Biochemist: Let's begin with the surface this antibody covers. The target is a DUF6974 domain-containing protein from Alphaproteobacteria, and the binder is a heavy and light variable pair. Residues are numbered sequentially along each chain.

Target: MTKLMNVTIQTFKTENEMELSISRWDGVKDQFMPLFRDAGLVRYSTSKVWNREGQFQLLHVFEYRDQEAAEACIPIWQKIETKWKEKIENVTSGYRGVLIDQFNFDHHHH
Starting binder, heavy then light: VH: EVQLVESGGGLVQPGGSLRLSCAASGFTDNKYSIHWVRKAPGKGLEWVARIIMPSGITRYADSVKGRFTISADTSKNTAYLQMNSLRAEDTAVYYCSRRILSTDSALDYWGQGTLVTVSS VL: DIQMTQSPSSLSASVGDRVTITCRASQDVSNSLAWYQEKPGKAPKLLIYSASTLQSGVPSRFSGSRSGTDFTLTISSLQPEDFATYYCQQLFLFPLTFGQGTKVEIK

Predicted structure:
């Protein structure tokens, strides 16, 4: 099954700013999960980058059903960003791809 | 009862303008997209433009980009297609249709269409 | 743009025949493919979405399938009301392109 994939590297000036960004998302994510599901977000993964010493980076992987789903999610992200008046400074760079292959190795499968 | 009703078609000279309306009623979902699809004489279906309700995010086919503008009045559940700089090849029956955003979907409800004729 | 190549462009068939129409995408579109029926003077009608899911109210003689980028609409036993033009459409990436259409005519 092919999915539209967006991989985004988010870079912060300091560790404290990165940790604040994580904490902000943790504080609101449950209110927004139904909206993302209904707009066609299939999976969202966030990880701390561990092999770039001296840098404070989050790796975001967004898996959308299709391009309309990706666009339908834009206002949801915008709504999340309005929750805080003080913005956390960061720089992003990203890649967009069409998923051509994917395997899930289920450890619980019968 | 889900209904889509197009209006505003007619005869117009090349270079002229026309505005189409698509009035939606009976929708229970408040998040959907409205699509314009056209069928020219002797040709197949061509996707033209889309607007997401209520956010207003738009997309256009290359053949109409810069000439057509899709817009919406969410309080009336109505989408509009402003067609400027019309050409003979824009002559077609124009349909509006709906796509639900919450699941895998397609264009499930269609209006009956409105004829646009671009001729000297 | 994703091109949808539909075949055949037309076919003649008798009531009761099994009819198969194919549509090939120029690149992967996942299951984001729909089939529509169009009759003269009427709006298109959705038959199949997500490649193989039958739209509510559509007779079970219609079915859809997918193999990679190849999609098939099958009418298991053609009825008089099934003489129409059929279109596929991909809904994965903009622009949401249609196939050229297949006209099914009375033999």
């Amino acid at each position: 099954m092919t999915k539209l994939m967006n991989v985004t590297i988010q870079t912060f000036k300091t560790e404290n700013e990165m940790e604040l960004s994580i904490s902000r998302w943790d504080g609101v994510k449950d209110q927004f999960m139904p909206l993302f599901r209904d707009a066609g977000l299939v999976r969202y993964s966030t990880s701390k980058v561990w092999n770039r010493e001296g840098q404070f980076q989050l790796l975001h992987v967004f898996e959308y059903r299709d391009q309309e789903a990706a666009e339908a999610c834009i206002p949801i992200w915008q709504k999340i960003e309005t929750k805080w008046k003080e913005k956390i400074e960061n720089v992003t760079s990203g890649y967009r791809g069409v998923l051509i292959d994917q395997f899930n190795f289920d450890h619980h499968h019968h | 009862e889900v209904q889509l009703v197009e209006s505003g078609g007619g005869l117009v000279q090349p270079g002229g303008s026309l505005r189409l309306s698509c009035a939606a009623s009976g929708f229970t979902d408040n998040k959907y997209s409205i699509h314009w699809v056209r069928k020219a004489p002797g040709k197949g279906l061509e996707w033209v433009a889309r607007i997401i309700m209520p956010s207003g995010i738009t997309r256009y086919a290359d053949s109409v980009k810069g000439r057509f503008t899709i817009s919406a009045d969410t309080s009336k559940n109505t989408a509009y297609l402003q067609m400027n700089s019309l050409r003979a090849e824009d002559t077609a029956v124009y349909y509006c249709s709906r796509r639900i955003l919450s699941t895998d979907s397609a264009l499930d409800y269609w209006g009956q269409g409105t004829l646009v004729t671009v001729s000297s | 743009d994703i091109q949808m190549t539909q075949s055949p462009s037309s076919l003649s068939a008798s009531v009761g025949d099994r009819v198969t129409i194919t549509c090939r995408a120029s690149q992967d579109v996942s299951n984001s493919l729909a089939w529509y029926q169009e009759k003269p003077g009427k709006a298109p009608k959705l038959l199949i979405y997500s490649a193989s899911t039958l739209q509510s109210g559509v007779p079970s003689r219609f079915s859809g399938s997918r193999s990679g980028t190849d999609f098939t609409l099958t009418i298991s036993s053609l009825q008089p009301e099934d003489f129409a033009t059929y279109y596929c459409q991909q809904l994965f990436l903009f622009p949401l392109t249609f196939g050229q259409g297949t006209k099914v005519e009375i033999k």

Which part of the target does it sit on?

Structural biologist: Mostly one helix and the loop leading into it. The loop offers Arg65 and Asp66; the helix offers Gln67, Glu68, Glu71, Ala72 and Pro75. Asp38, Lys3 and Val98 lie at the edges. It is an acidic surface with small nonpolar patches. The heavy chain covers the glutamates and Pro75, while light Phe92, Leu93 and Phe94 cover Gln67 and its surroundings. Both the structures and the verdicts on binding are computed; nothing here is measured.

Biochemist: The first step is heavy arginine 50 to tyrosine, in CDR-H2. Does it undermine what the starting design already does well?

Structural biologist: Yes, the prediction is that it undermines it badly. Arg50 forms salt bridges with the target's Glu68 and Glu71. Tyrosine carries no positive charge to replace them, which probably matters, though the model finds no reliable placement for this variant. The starting design remains the incumbent.

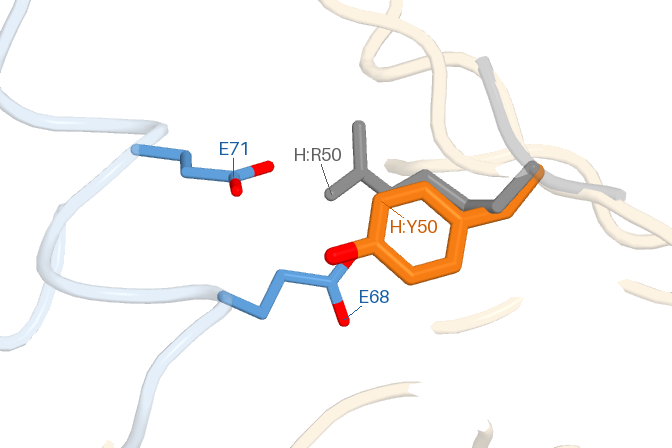
Heavy arginine 50 to tyrosine, laid onto the earlier design's pose, with the old side chain gray, the new one orange and target residues Glu68 and Glu71 blue. Only one of the repeated predictions is pictured each time, with dashes for its possible hydrogen bonds; some don't hold up in repeat predictions, and the text doesn't count them.

Biochemist: Now the light chain: phenylalanine 94 to threonine, in CDR-L3. How would the binder fare carrying that?

Structural biologist: Likely far worse than the incumbent, which stays. Phe94 packs against the target's Gln67 and Glu68, and its backbone hydrogen-bonds to Gln67. Threonine is much smaller and not aromatic, so lost packing is a plausible cause. With no trustworthy pose, its new contacts can't be read.

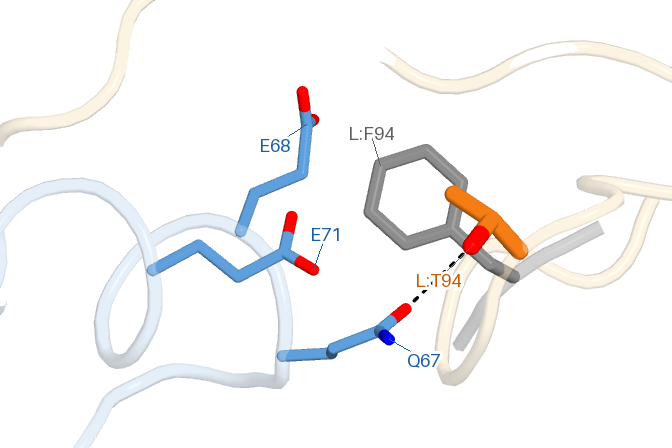
Light phenylalanine 94 to threonine, shown with target residues Gln67, Glu68 and Glu71.

Biochemist: The next step pairs two heavy-chain substitutions: serine 33 to threonine in CDR-H1 and arginine 99 to lysine in CDR-H3. Is the target bound more firmly?

Structural biologist: No, the model expects much weaker binding, and the incumbent stands. Ser33 hydrogen-bonds to the target's Glu68. Arg99 makes salt bridges with Asp66 and Glu68, despite lying near the like-charged Arg65. Both replacements are chemically conservative, and lysine keeps the positive charge, so lost charge can't be the explanation. The variant has no dependable pose, and the pair can't be separated.

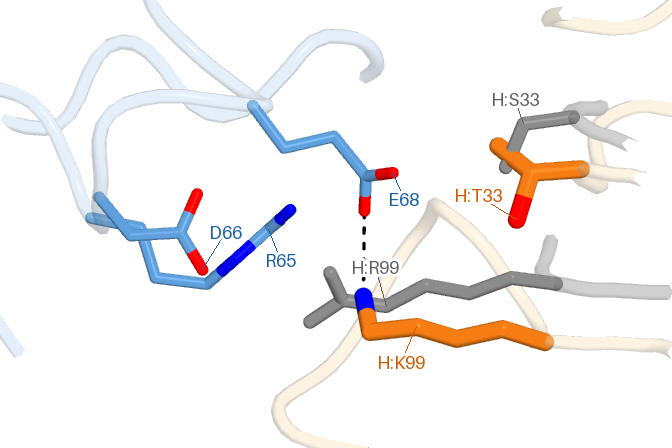
Heavy arginine 99 to lysine and serine 33 to threonine, shown with target residues Arg65, Asp66 and Glu68.

Biochemist: Then take heavy arginine 99 to leucine by itself. Does it reduce affinity for the target?

Structural biologist: Yes, predicted affinity drops sharply, and the incumbent is unchanged. Leucine can't form the salt bridges that Arg99 makes with the target's Asp66 and Glu68. That loss is a reasonable inference for the damage, but here too the model settles on no clear pose.

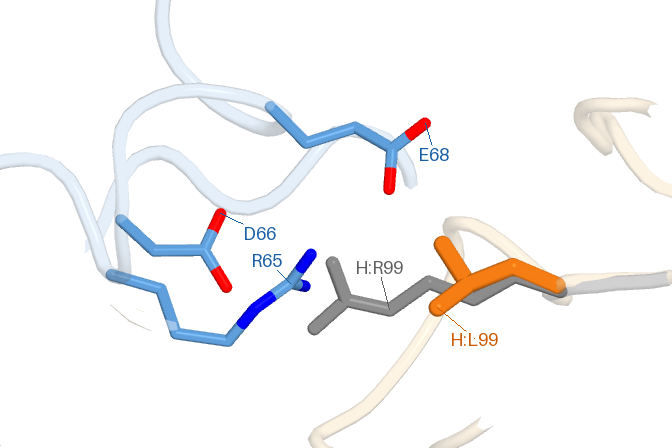
Heavy arginine 99 to leucine, laid onto the earlier design's pose, with target residues Arg65, Asp66 and Glu68.

Biochemist: Back in CDR-L3, what is the expected outcome of light phenylalanine 92 to aspartate?

Structural biologist: Likely severely impaired relative to the incumbent, which we keep. Phe92 packs on the target's Lys3, Asp66 and Val98, and its backbone pairs with that of Gln67. Aspartate brings a negative charge where an aromatic ring had met nonpolar Val98 and acidic Asp66, probably a poor match. The variant's own contacts remain unknown, since its pose is unreliable.

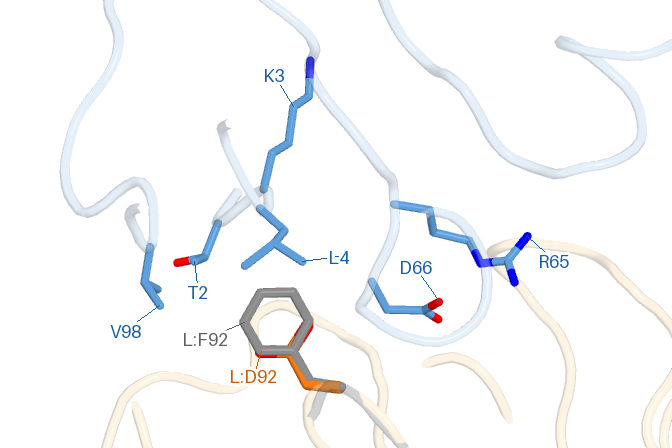
Light phenylalanine 92 to aspartate, laid onto the earlier design's pose, with target residues Thr2, Lys3, Leu4, Arg65, Asp66 and Val98.

Biochemist: This step combines heavy arginine 50 to lysine with light serine 30 to threonine, in CDR-L1. Does the pair undermine the incumbent's strengths?

Structural biologist: No, it is predicted to keep pace, so the incumbent is retained. Lys50 preserves the salt bridges with the target's Glu68 and Glu71 and also packs on Glu68. Light Ser30 had no steady contact; Thr30 packs on the target's Thr2 and hydrogen-bonds to it, as does light Ser32. Keeping the positive charge at heavy 50 plausibly helps hold the level, though the added light-chain contacts bring no predicted gain.

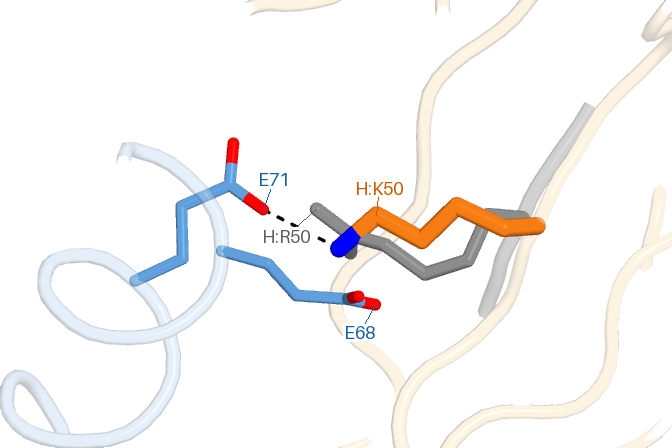
Heavy arginine 50 to lysine, shown with target residues Glu68 and Glu71.

Biochemist: In CDR-H3, were the binder to carry heavy threonine 103 to arginine, how would it compare?

Structural biologist: Likely better than the incumbent, so it is carried forward. The contacts don't make the reason obvious. Thr103's backbone hydrogen bond to the target's Arg65 disappears, and Arg103 only grazes Asp38 and Arg65. Neighboring heavy Asp104 now packs on Arg65, a contact between opposite charges that may help.

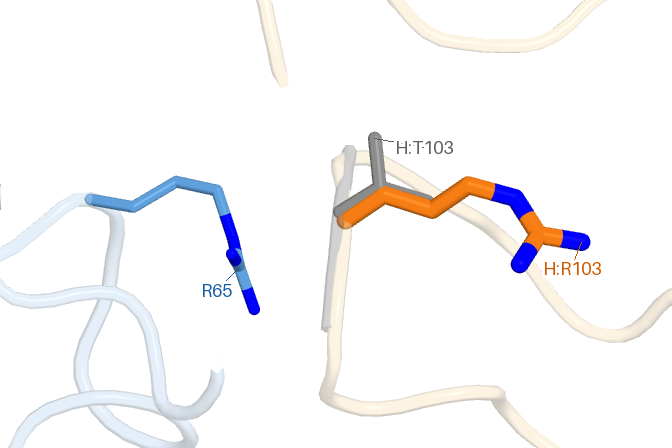
Heavy threonine 103 to arginine, shown with target residue Arg65.

Biochemist: With Arg103 in place, consider heavy serine 33 to valine. Does that leave the target bound more firmly?

Structural biologist: No, just about as firmly, by the model's estimate; the incumbent stays. Ser33's hydrogen bond to the target's Glu68 gives way to packing by Val33, while heavy His35 hydrogen-bonds to Glu68. Leu101 gains Ala39 and Asp104 gains Met1, but Ile52 and Ile57 lose packing on Glu71, and Ser55 loses Pro75. The gains and losses may roughly cancel.

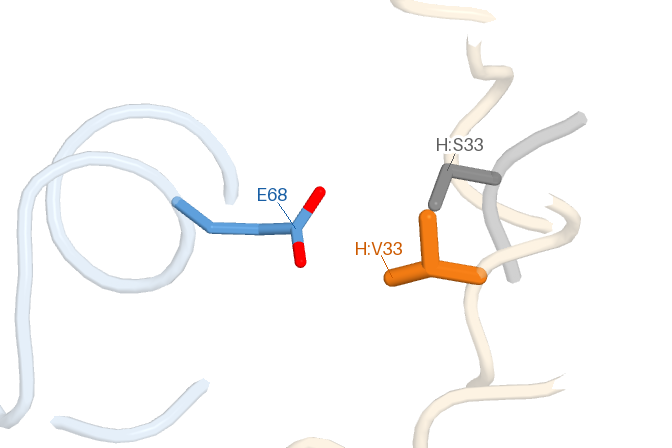
Heavy serine 33 to valine, shown with target residue Glu68.

Biochemist: What about heavy arginine 103 to tryptophan? Does it reduce affinity?

Structural biologist: Yes, predicted affinity falls steeply, and Arg103 is kept. Arginine had only marginal contact with the target's Asp38 and Arg65, so the size of the drop isn't explained by contacts lost. Tryptophan is bulky and uncharged, but without a credible pose there is no telling how that hurts.

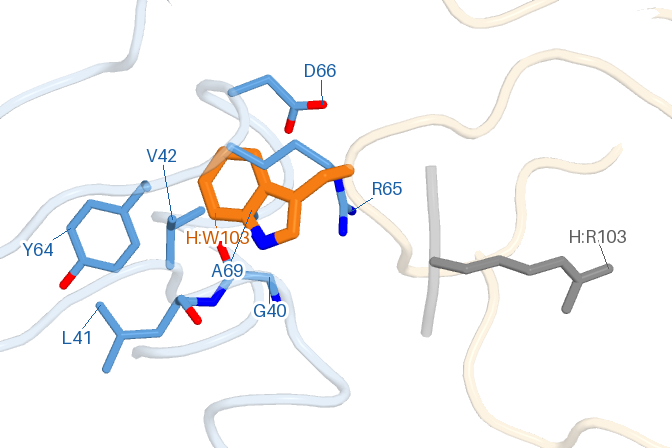
Heavy arginine 103 to tryptophan, laid onto the earlier design's pose, with target residues Gly40, Leu41, Val42, Tyr64, Arg65, Asp66 and Ala69.

Biochemist: On to CDR-L1 and light asparagine 31 to proline. What binding outcome is expected?

Structural biologist: Likely improved over the incumbent, so Pro31 joins Arg103. Asn31 had no steady contact, whereas Pro31 packs on the target's Met1, a sensible nonpolar match. Light Ser30 gains a backbone-to-backbone hydrogen bond with Thr2, but loses its side-chain hydrogen bond and packing there. Light Asp28 also loses a hydrogen bond to Thr2.

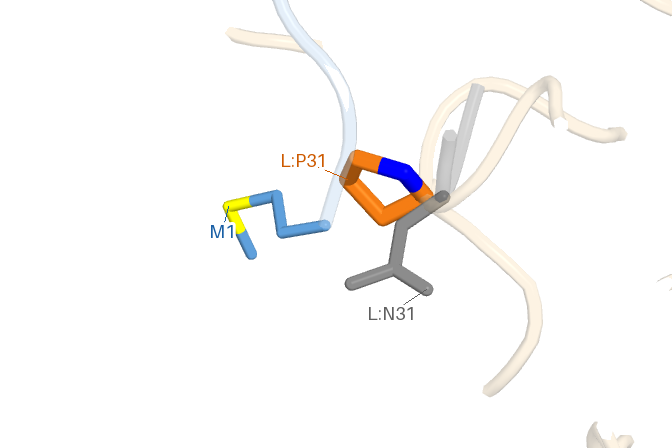
Light asparagine 31 to proline, shown with target residue Met1.

Biochemist: The next pair is heavy isoleucine 52 to valine, in CDR-H2, and light serine 30 to tyrosine. Does it undermine the incumbent?

Structural biologist: Yes, severely, according to the prediction, so neither substitution is kept. Ile52 packs on the target's Glu71 and Ala72; the shorter Val52 has no steady contact. Tyr30 actually adds packing on Met1 and keeps the backbone hydrogen bond with Thr2. The lost contacts at heavy 52 are a plausible factor, but the pair doesn't isolate either change.

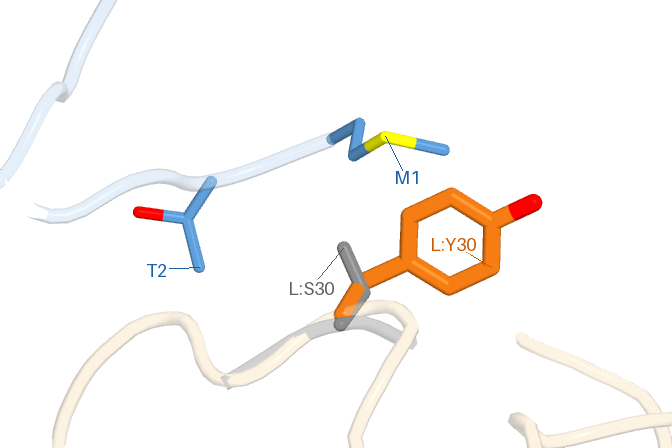
Light serine 30 to tyrosine, shown with target residues Met1 and Thr2.

Biochemist: Suppose the binder carries light phenylalanine 92 to tryptophan and leucine 93 to methionine together. How would it fare?

Structural biologist: Likely worse than the incumbent, which holds. The contacts barely explain it. Trp92 keeps Phe92's packing on the target's Thr2, Lys3, Leu4, Asp66 and Val98, plus the backbone pairing with Gln67. Met93 still packs on Gln67. Elsewhere, heavy Ile57 loses Ile74, while heavy Ser102 gains Asp38. Which substitution costs more is unresolved.

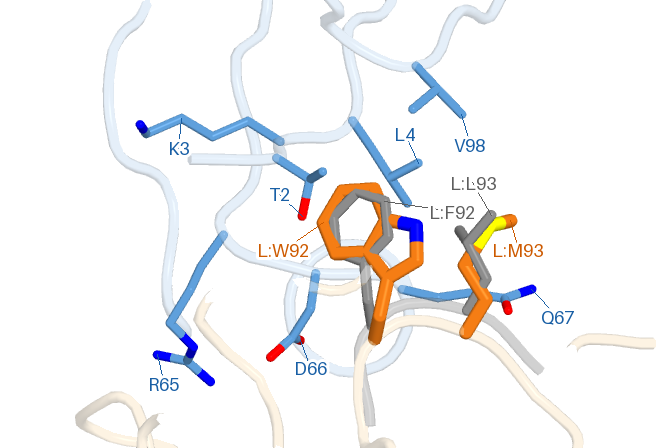
Light phenylalanine 92 to tryptophan and leucine 93 to methionine, shown with target residues Thr2, Lys3, Leu4, Arg65, Asp66, Gln67 and Val98.

Biochemist: And heavy leucine 101 to isoleucine with light serine 30 to arginine: is the target held more firmly?

Structural biologist: No, less firmly, the model suggests, and the incumbent remains. Ile101 keeps its backbone hydrogen bond to the target's Arg65 and its packing on Glu68, and adds Ala39 and Ala72. Arg30 gives up the backbone pairing with Thr2 and packs on Lys3 instead. Putting two positive charges together may be unfavorable, but the pair leaves the cause open.

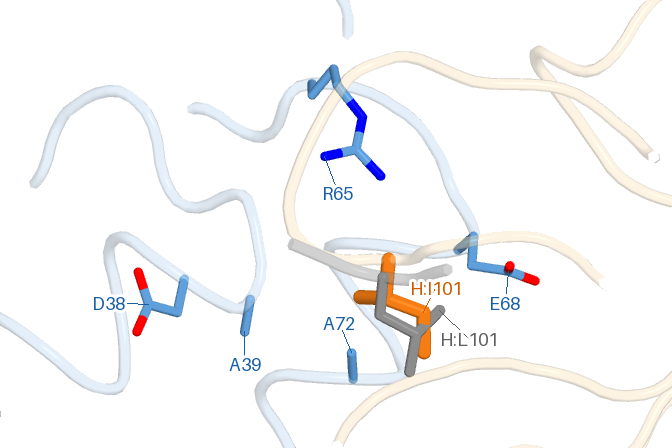
Heavy leucine 101 to isoleucine, shown with target residues Asp38, Ala39, Arg65, Glu68 and Ala72.

Biochemist: Heavy isoleucine 34 to methionine is in CDR-H1. Does it reduce affinity?

Structural biologist: No, predicted affinity seems steady, and the incumbent is unchanged. Neither side chain has a steady contact with the target. Exchanging one nonpolar residue for another away from the interface plausibly matters little.

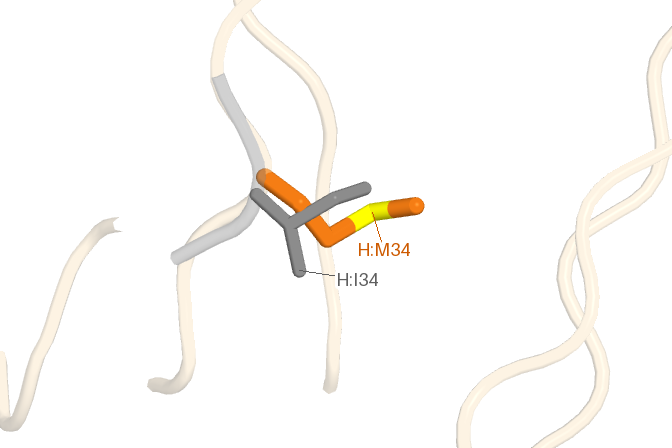
Heavy isoleucine 34 to methionine, with no target residue close enough to be drawn.

Biochemist: Next, two CDR-H3 substitutions together: heavy leucine 101 to threonine and aspartate 104 to tyrosine. What is expected?

Structural biologist: Likely improved relative to the incumbent, so both are carried forward. Thr101 preserves the backbone hydrogen bond to the target's Arg65 and the packing on Glu68. Asp104 packed on Arg65 but sat near like-charged Asp66; Tyr104 keeps Arg65 and adds Met1. Removing that repulsion may contribute, although the two changes aren't tested apart.

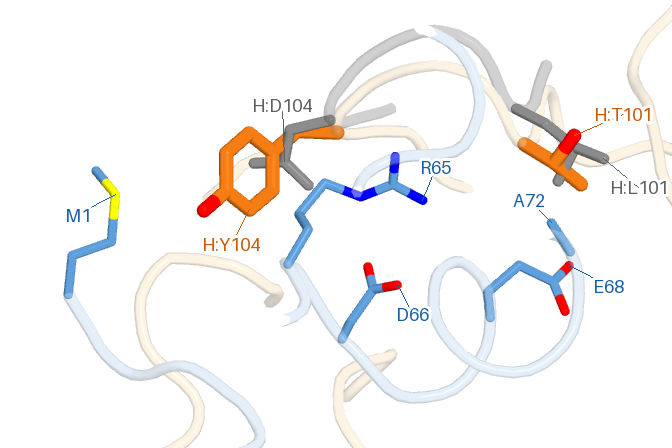
Heavy leucine 101 to threonine and aspartate 104 to tyrosine, shown with target residues Met1, Arg65, Asp66, Glu68 and Ala72.

Biochemist: Consider light phenylalanine 94 to tryptophan. Does it undermine what the incumbent does well?

Structural biologist: Yes, it is predicted to undermine it, so Phe94 stays. Trp94 retains the contacts with the target's Gln67 and Glu68 and even gains a hydrogen bond to Glu71. But heavy Ile52 loses Ala72 and Ser55 loses Pro75, while Ile57 gains Pro75. Tryptophan's extra bulk may disturb the neighboring heavy-chain fit.

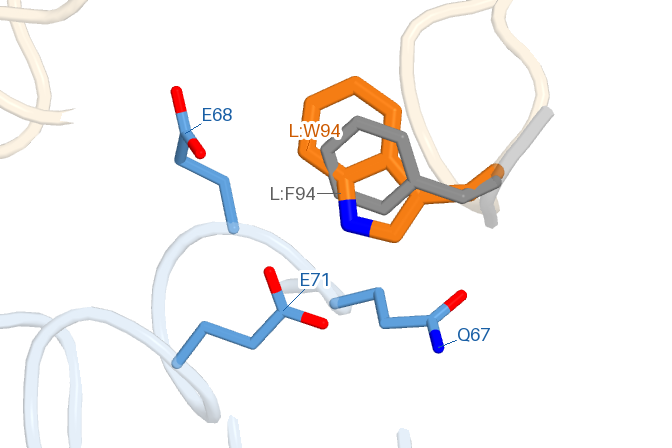
Light phenylalanine 94 to tryptophan, shown with target residues Gln67, Glu68 and Glu71.

Biochemist: Where does that leave the overall best?

Structural biologist: It is the design with heavy Thr101, Arg103 and Tyr104 and light Pro31. It is predicted to bind far better than the starting design, with moderate confidence in its interface.

Final binder, heavy then light: VH: EVQLVESGGGLVQPGGSLRLSCAASGFTDNKYSIHWVRKAPGKGLEWVARIIMPSGITRYADSVKGRFTISADTSKNTAYLQMNSLRAEDTAVYYCSRRITSRYSALDYWGQGTLVTVSS VL: DIQMTQSPSSLSASVGDRVTITCRASQDVSPSLAWYQEKPGKAPKLLIYSASTLQSGVPSRFSGSRSGTDFTLTISSLQPEDFATYYCQQLFLFPLTFGQGTKVEIK

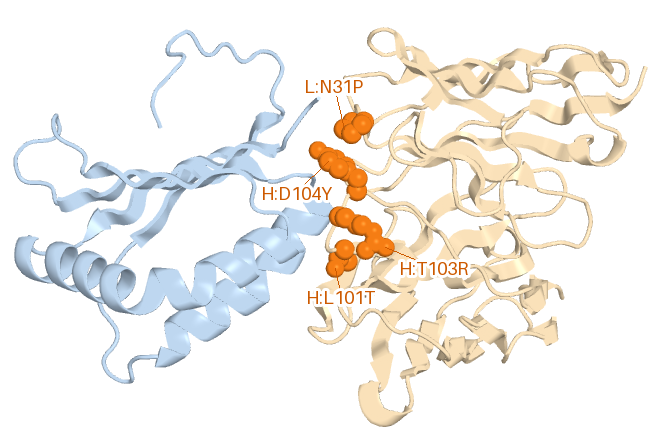
The whole final complex, with the target pale blue, the binder pale orange, and side chains that differ from the start shown as orange spheres.

Biochemist: So what does this target want from a binder?

Structural biologist: The predictions favor positive charge facing the acidic helix. At heavy 50, arginine or lysine serves Glu68 and Glu71, while tyrosine fares badly. Heavy 99 looks stricter: arginine is favored, leucine fails, and lysine fails in a pair that leaves some doubt.

At light 92 and 94, phenylalanine is favored. Small or acidic replacements do very badly, and tryptophan is also worse, though at 92 it was tested alongside a change at 93. Preserving contacts is therefore no guarantee.

Around Met1, proline at light 31 is favored, and tyrosine at heavy 104 looks promising together with threonine at 101. Arginine is favored at heavy 103 over threonine and especially tryptophan, for reasons the contacts leave unclear. Heavy 33 tolerates valine, and heavy 34 tolerates methionine.

Avoid removing the positive charge at heavy 50 or 99, or the aromatic rings at light 92 and 94. Be cautious about trimming heavy Ile52 or placing arginine at light 30 near Lys3; both did poorly, but only in pairs.